The target is a carrier domain-containing protein from Paenibacillaceae.

Target sequence: MGAGDVNSMVKQTLAQLLAMHADQISDQDELYENLGIDSSTVVTLLLDLELACSVEFDMEALQPEHLATVGSLAEYIRELQSAQIEREG

Starting nanobody, numbered sequentially along the chain: QVQLQESGGGLVQAGGSLRLSCAASGSGPLVLYMGWYRQAPGKEREFVAGISVLGRTSYADSVKGRFTISRDNDTVYLQMNSLKPEDTAVYYCAALVILFGSGPRITYYWGQGTQVTVSS

This is the structural model for those sequences.
Amino acid sequence: MGAGDVNSMVKQTLAQLLAMHADQISDQDELYENLGIDSSTVVTLLLDLELACSVEFDMEALQPEHLATVGSLAEYIRELQSAQIEREG
Amino acid sequence: QVQLQESGGGLVQAGGSLRLSCAASGSGPLVLYMGWYRQAPGKEREFVAGISVLGRTSYADSVKGRFTISRDNDTVYLQMNSLKPEDTAVYYCAALVILFGSGPRITYYWGQGTQVTVSS
């Protein structure tokens, strides 16, 4: 999966969760400050992303930057996808 | 502020069982992950088992098939069966917590530990 595909999937997932249009979401948007993600929505977001991106989140390794912006979340997902491919390959 | 209190440790014969519990108090923030770590004399602290807010569990190879982690609300349990002398250690509960306020912050909280001693 290419880098642009993950960013698009993250934006589509956020758009559905937040009742926004994906075009209103940028890579630089902060999940909390710009998009209003909080404790009630973060679990749903992560579950939806696991399905959409075919990854399993590693909660033990989670860092604050992974949940900071749309772009940093997408980058974390790409890292997970890469690790998954290496295990299978 | 979150506080973790472990309980259920003790002395048990090899082949026996113990059930550890870890209760989180002051739990306004979201707990993303809870896990158990252990430290034996002369060894570094090591991962034992963990469970995420999404329900996924993971285990160290040395305990697979013998230990089971589970969660009920803000309490996590570790069922330890077929205990061996090498399981002797202080067991620590850990929680990865996200705090919302002026922005998301992720931090770990640790319990004080509970001693498990397995005699041969």
């Amino acid at each position: 999966m290419g880098a642009g595909d993950v960013n698009s999937m993250v934006k589509q997932t956020l758009a559905q969760l937040l009742a926004m249009h994906a075009d209103q979401i940028s890579d630089q948007d902060e999940l909390y400050e710009n998009l209003g993600i909080d404790s009630s929505t973060v679990v749903t977001l992560l579950l939806d992303l696991e399905l959409a991106c075919s990854v399993e989140f590693d909660m033990e390794a989670l860092q604050p930057e992974h949940l900071a912006t749309v772009g940093s979340l997408a980058e974390y997902i790409r890292e997970l996808q890469s690790a998954q491919i290496e295990r299978e390959g | 502020q979150v506080q973790l209190q472990e309980s259920g440790g003790g002395l048990v014969q090899a082949g026996g069982s113990l059930r550890l519990s870890c209760a989180a108090s002051g739990s306004g923030p979201l707990v993303l992950y809870m896990g158990w770590y252990r430290q034996a004399p002369g060894k570094e602290r090591e991962f034992v088992a963990g469970i995420s807010v999404l329900g996924r569990t993971s285990y160290a190879d040395s305990v697979k098939g013998r230990f089971t982690i589970s969660r009920d609300n803000d309490t996590v349990y570790l069922q330890m069966n077929s205990l061996k002398p090498e399981d002797t250690a202080v067991y620590y509960c850990a929680a990865l917590v996200i705090l919302f306020g002026s922005g998301p912050r992720i931090t770990y909280y640790w319990g004080q530990g509970t001693q498990v001693t397995v005699s041969s």

Every structure here is a computed model, and every binding outcome is a prediction drawn from those models rather than a measurement.

True or false: relative to the starting design, S102R would favor binding? False; predicted binding is essentially unaffected. The nanobody cannot be placed reliably on the target with either serine or arginine at this CDR3 position, so there are no contacts to compare. The starting design remains the incumbent.

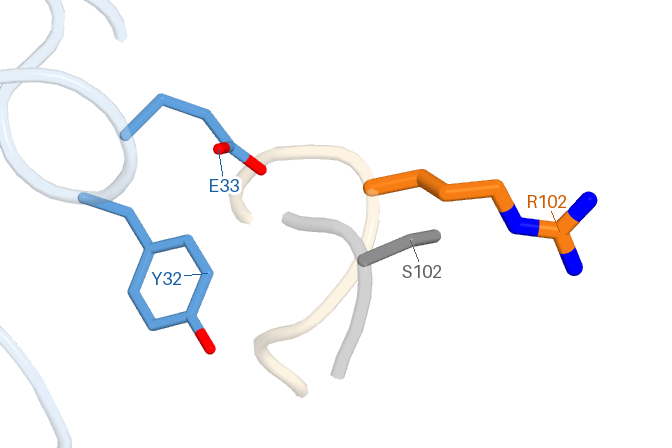
S102R near the target's Tyr32 and Glu33, with the old side chain gray, the new one orange and target residues blue. Each close-up shows one of several predicted models, with close polar atoms joined by dashes; some don't hold up in repeat predictions, and the text doesn't count them.

What's the binding verdict on L96N, also in CDR3? Favorable: much stronger predicted binding. With leucine the pose is uncertain, but Asn96 hydrogen-bonds to the backbone of the target's Met59, Glu60 and Leu62 and rests against Glu60. An amide can donate and accept hydrogen bonds, as leucine cannot, so it plausibly anchors the nanobody to this target loop. This design becomes the incumbent.

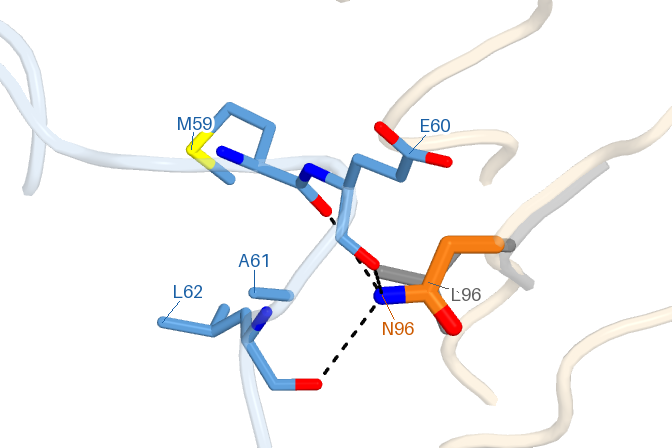
L96N beside the target's Met59, Glu60, Ala61 and Leu62.

If R105E and Y108W went into CDR3, would the complex be more or less stable? Less stable, by prediction. Position 105 has no lasting contact before or after. Tryptophan at 108 still lies against the target's Glu60 but loses the tyrosine's hydrogen bond to it, and the binder's Asn96 stops packing there. Either change could be responsible, and neither is kept.

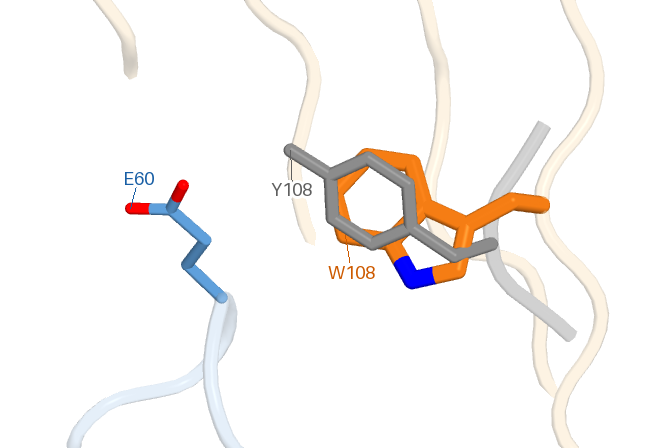
Y108W next to the target's Glu60.

True or false: the CDR3 pair F100V and G103V would favor binding? False; it is predicted to disfavor binding heavily. In the incumbent, Phe100 nestles among the target's Tyr32, Asp38, Ser39 and Val42, while Gly103 grazes Tyr32 and Glu33. With both valines, no dependable pose remains. Losing the ring could empty that site, and losing glycine could strain the loop, but this round cannot separate the two.

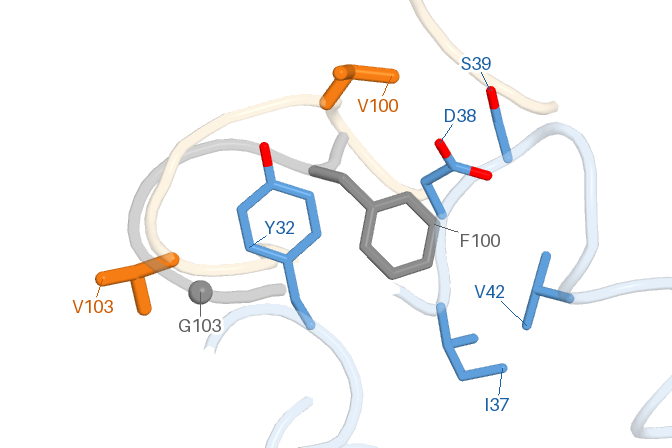
F100V and G103V, laid onto the earlier design's pose, with the target's Tyr32, Ile37, Asp38, Ser39 and Val42.

What's the verdict on G101V in CDR3? Favorable: binding is predicted to strengthen. Gly101 makes a backbone hydrogen bond to the target's Tyr32, whereas Val101 only brushes that residue. The contacts do not explain the gain, though valine might usefully restrict a flexible loop. The incumbent now carries L96N and G101V.

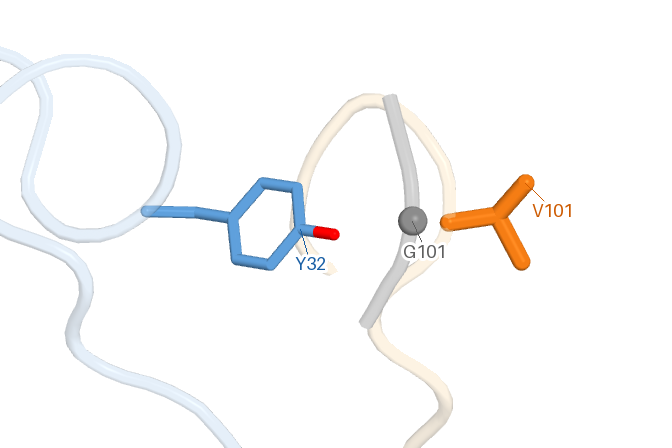
G101V beside the target's Tyr32.

With Y108F, would the complex be more or less stable? About equally stable in the model. Removing the hydroxyl ends the hydrogen bond to the target's Glu60 and leaves the ring in only faint contact, while Leu54 in CDR2 gains contact with the target's Glu50. That hydrogen bond seems dispensable here. The incumbent keeps its tyrosine.

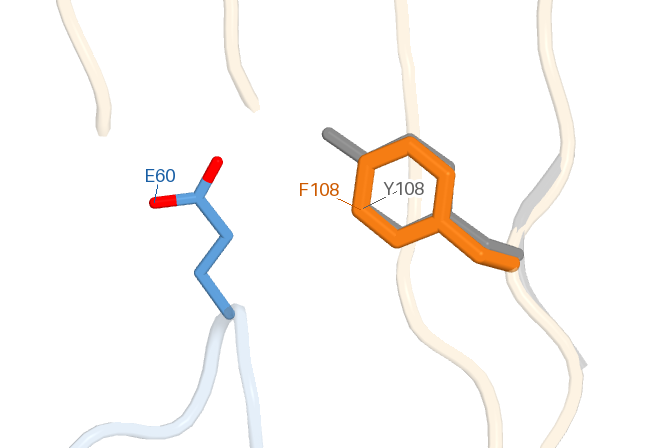
Y108F next to the target's Glu60.

True or false: L32R in CDR1 would favor binding? False; predicted binding is far weaker. Leu32 sits against the target's Met59 and Leu62. Arginine keeps the Leu62 contact and hydrogen-bonds to the backbone of Met59, Glu60 and Leu62, but the pose shifts. The binder's Gly28, Leu30 and Ile98 find new contacts, while its Tyr33 leaves Met59 and its framework Tyr37 loses a hydrogen bond to Glu60. The long, charged side chain probably gains its bonds at the expense of the overall fit.

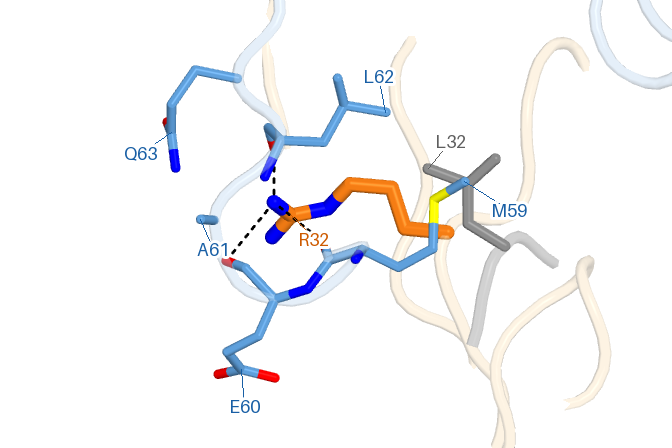
L32R with the target's loop from Met59 to Gln63.

What's the binding verdict on P104I with Y108K, both in CDR3? Indifferent: no real predicted difference. Isoleucine keeps proline's contacts with the target's Pro64 and Leu67 and adds Tyr32, while lysine replaces tyrosine's hydrogen bond and packing with a salt bridge to Glu60. The binder's Phe100 and Gly103 gain backbone hydrogen bonds, but its Asn96 loses its bond to Met59 and its packing against Glu60. Gains and losses may cancel, and the incumbent stands.

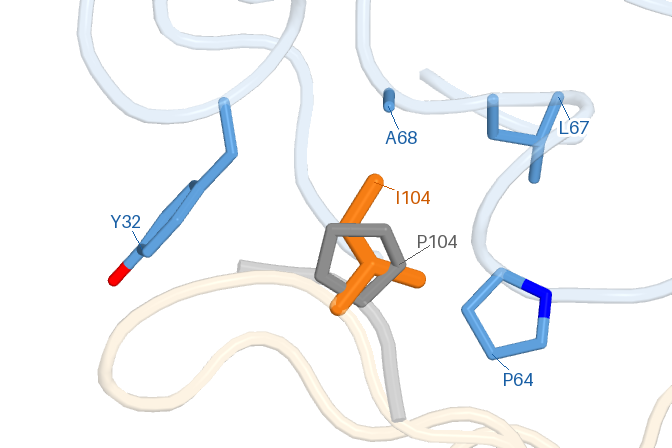
P104I among the target's Tyr32, Pro64, Leu67 and Ala68.

If N96D went into the binder, would the complex be more or less stable? Much less stable, the model predicts. Asparagine's hydrogen bonds to the backbone of the target's Met59 and Glu60 give way to the slightest contact. The binder's Tyr37 and Tyr108 also lose their bonds to Glu60, although its Tyr33 gains one. Aspartate has nearly the same shape, but it cannot donate to backbone carbonyls and brings negative charge near a glutamate, which likely explains the loss.

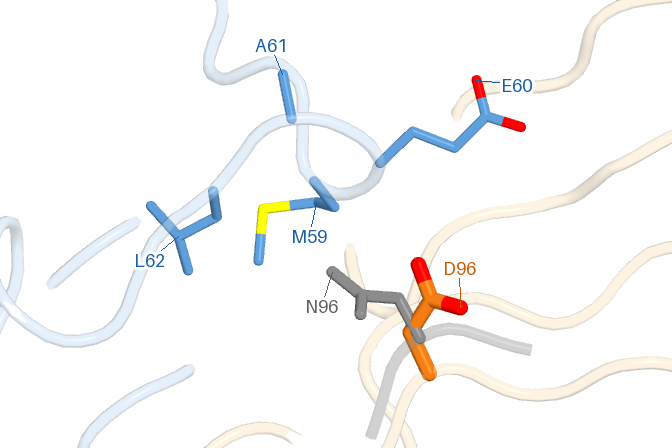
N96D beside the target's Met59, Glu60, Ala61 and Leu62.

True or false: I106F in CDR3 would favor binding? False; it is expected to weaken binding sharply. Ile106 fits against the target's Leu62, Gln63 and Pro64. Phenylalanine touches these and reaches Leu67 too, but the binder's Pro104 loses contact with Pro64. The ring may crowd its neighbor out, so touching more of the target need not mean fitting it better.

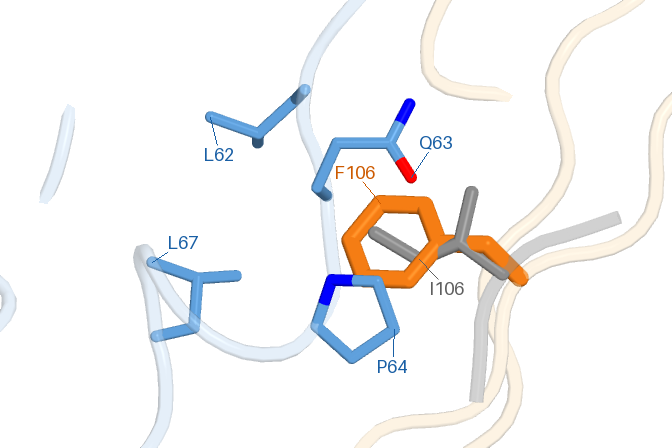
I106F against the target's Leu62, Gln63, Pro64 and Leu67.

What's the verdict on F100L together with Y108F? Unfavorable: far weaker computed binding. Leu100 retains the target's Asp38 and Val42 but gives up Tyr32 and Ser39. Phe108 lies against Glu60 without a hydrogen bond, and the binder's Leu30 also leaves Ser39. Since Y108F alone made little difference, suspicion falls on F100L or on the combination.

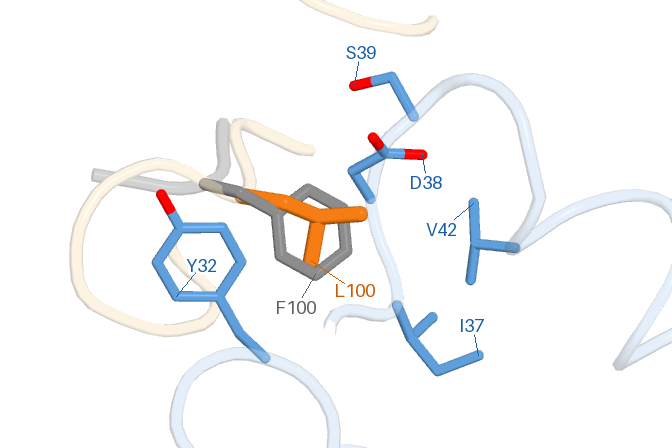
F100L with the target's Tyr32, Ile37, Asp38, Ser39 and Val42.

Would L30F in CDR1 make the complex more or less stable? Far less stable, by prediction. Both side chains touch the target's Ser39, so the visible differences lie elsewhere. The binder's Leu54 gains contact with Glu50, but Asn96 stops packing against Glu60 and Tyr108 lets go of it altogether. Perhaps the bulkier ring nudges the nanobody enough to loosen those contacts.

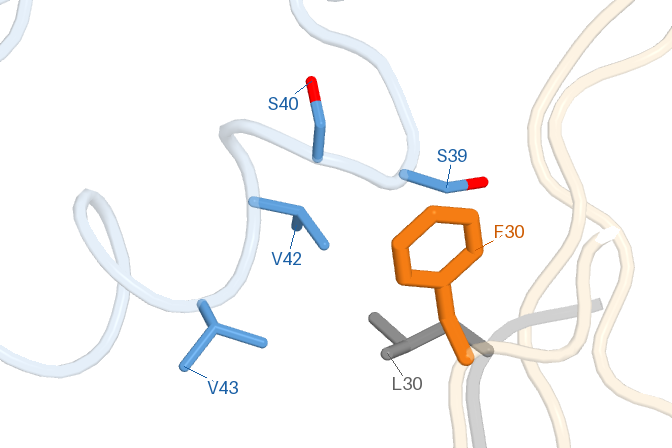
L30F near the target's Ser39, Ser40, Val42 and Val43.

True or false: F100L by itself would favor binding? False; predicted binding weakens, though less than it did alongside Y108F. Leucine reaches the target's Tyr32, Asp38 and Val42 but misses Ser39. The binder's Val101, Ser102 and Pro104 pick up contacts, yet Tyr108 detaches from Glu60 and Asn96 no longer packs there. Being hydrophobic is apparently not enough at position 100, where a broad, flat ring seems to fill the site better.

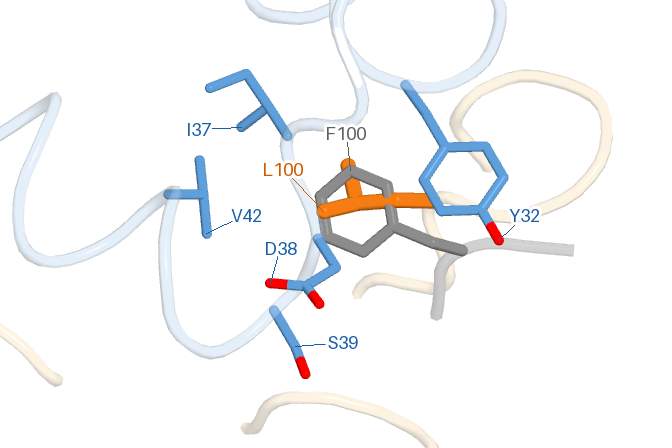
F100L as a single change, with the target's Tyr32, Ile37, Asp38, Ser39 and Val42.

What's the binding verdict on Y108H? Unfavorable: much weaker binding in the model. Where tyrosine bonds to and leans on the target's Glu60, histidine makes no sustained contact. The binder's Asn96 also loses its hydrogen bond to Met59 and its packing against Glu60. Because phenylalanine is tolerated, the missing hydroxyl is an unlikely cause; the smaller, more polar ring may fail to support this part of the interface.

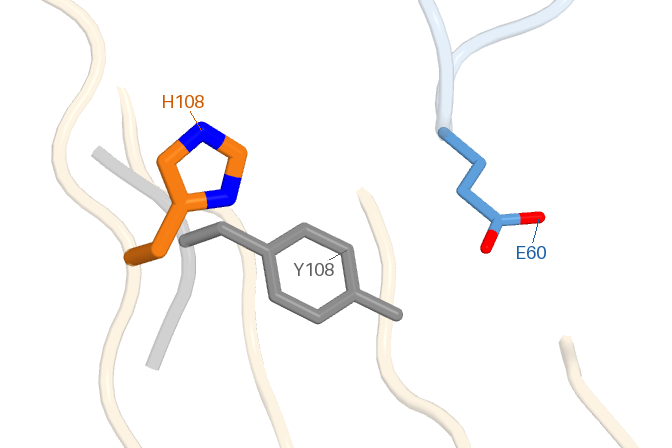
Y108H near the target's Glu60.

If N96Y went in, would the complex be more or less stable? Much less stable, as computed. Tyrosine presses against the target's Met59 and Glu60 and hydrogen-bonds to the backbone of Leu62, but asparagine's bonds to Met59 and Glu60 are gone, and the binder's Tyr33 loses contact with Met59. Taken with leucine and aspartate, this suggests that the site needs a compact, neutral hydrogen-bond donor. Asn96 stays.

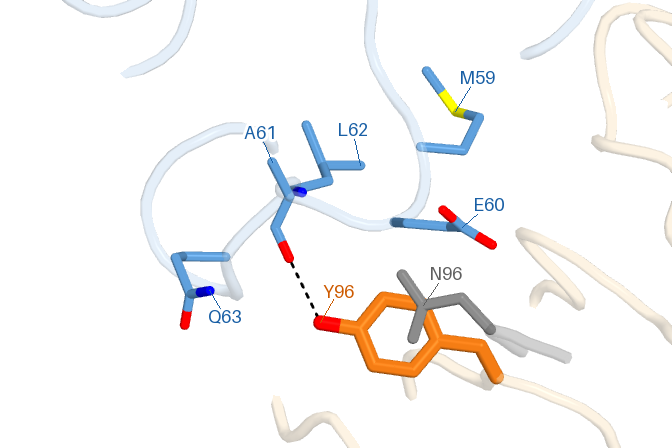
N96Y with the target's loop from Met59 to Gln63.

True or false: L99I in CDR3 would favor binding? False; predicted binding is about the same. Neither leucine nor isoleucine makes a persistent contact with the target, so exchanging these similar side chains probably leaves the interface alone. The incumbent holds.

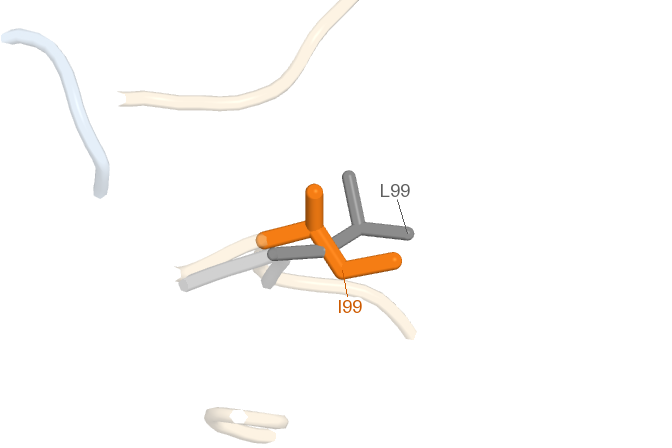
L99I, with no target residue close enough to draw.

What's the verdict on V101G with P104L? Favorable: stronger predicted binding. Restoring glycine turns a glancing contact with the target's Tyr32 back into a backbone hydrogen bond. Leu104 keeps proline's contact with Pro64 and trades Leu67 for Tyr32. The binder's Asn96 regains its bond to the Leu62 backbone and Leu54 meets Glu50, while Leu30 leaves Ser39 and Leu32 leaves Met59.

This becomes the incumbent. It differs from the second round's design only by P104L, so leucine appears to help when glycine occupies 101, perhaps by bridging the target's Tyr32 and Pro64. Whether the return to glycine helps in itself is untested.

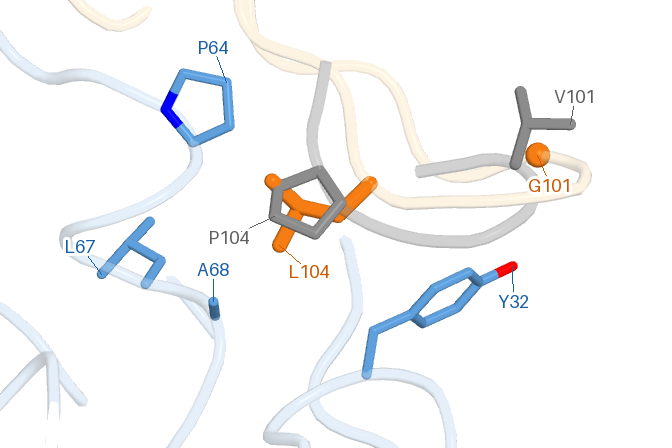
P104L and V101G with the target's Tyr32, Pro64, Leu67 and Ala68.

With G28D in CDR1, would the complex be more or less stable? About equally stable, by prediction. Neither glycine nor aspartate engages the target consistently, so the added charge presumably has nothing to attract or repel. The change is not kept.

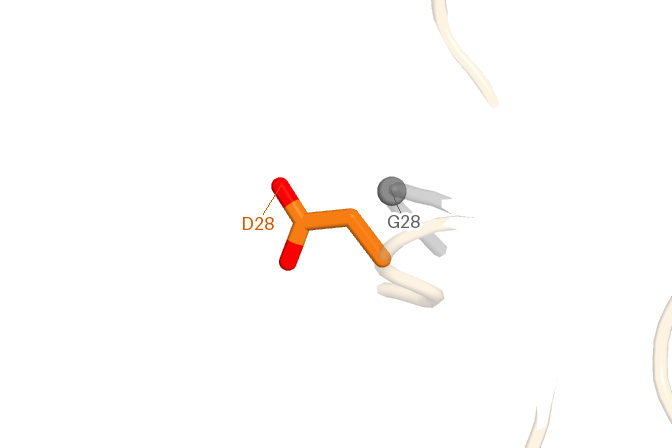
G28D, with no target residue near enough to show.

True or false: G28D together with S52D in CDR2 would favor binding? False; predicted binding hardly moves. Position 28 still makes no steady contact, and Asp52 rests against the target's Met59 just as serine does. The binder's Leu32 gains contact with Met59 and Ile98 with Val42, while Leu54 loses Glu50. Both aspartates seem tolerated without adding anything, and the incumbent remains.

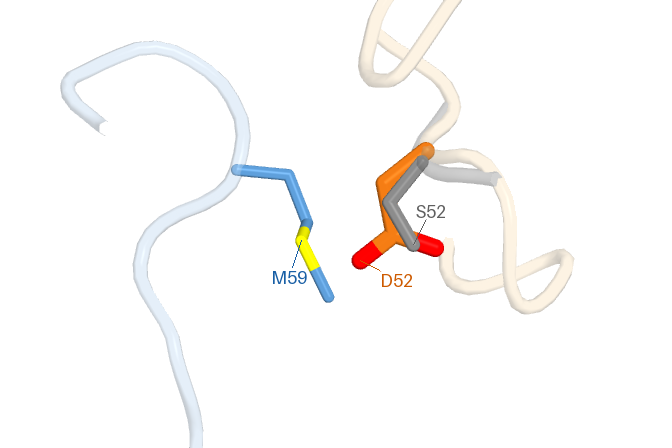
S52D beside the target's Met59.

The best design overall carries L96N and P104L, and it is predicted to bind far better than the start, with a confidently modeled interface.

Final sequence: QVQLQESGGGLVQAGGSLRLSCAASGSGPLVLYMGWYRQAPGKEREFVAGISVLGRTSYADSVKGRFTISRDNDTVYLQMNSLKPEDTAVYYCAANVILFGSGLRITYYWGQGTQVTVSS

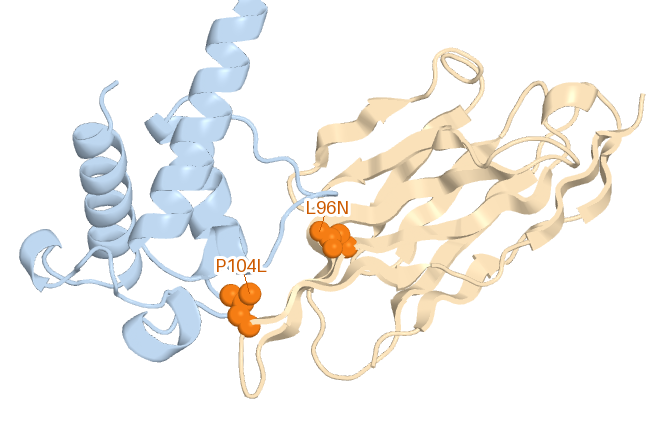
The final complex, with the target pale blue, the binder pale orange and the side chains that differ from the start as orange spheres.

So what does this target want from a binder? The predictions favor, above all, a small neutral amide at binder position 96, where asparagine bonds to the backbone of the target's Met59, Glu60 and Leu62. Around it, the binder's Tyr33, Tyr37 and Tyr108 hydrogen-bond to Glu60, although phenylalanine also serves at 108.

They also favor well-fitted hydrophobic side chains in CDR3: phenylalanine at 100 against the target's Tyr32, Asp38, Ser39 and Val42, leucine at 104 between Tyr32 and Pro64, and isoleucine at 106 against Leu62, Gln63 and Pro64. Gly101 adds a backbone bond to Tyr32. In CDR1, the leucines at 30 and 32 meet the target's Val43 and Leu62. In CDR2, Ser52, Val53 and Leu54 cover the target's Met59, and Arg56 forms salt bridges with its Glu50 and Glu56, though only position 52 was varied there.

The predictions argue against leucine, aspartate or tyrosine at 96, a smaller side chain at 100, phenylalanine at 30 or 106, arginine at 32 and histidine at 108. The changes tried at 28, 52 and 99 make little predicted difference. Extra contacts are no guarantee of a gain, especially when they disturb the binder's hold on the target's loop around Glu60.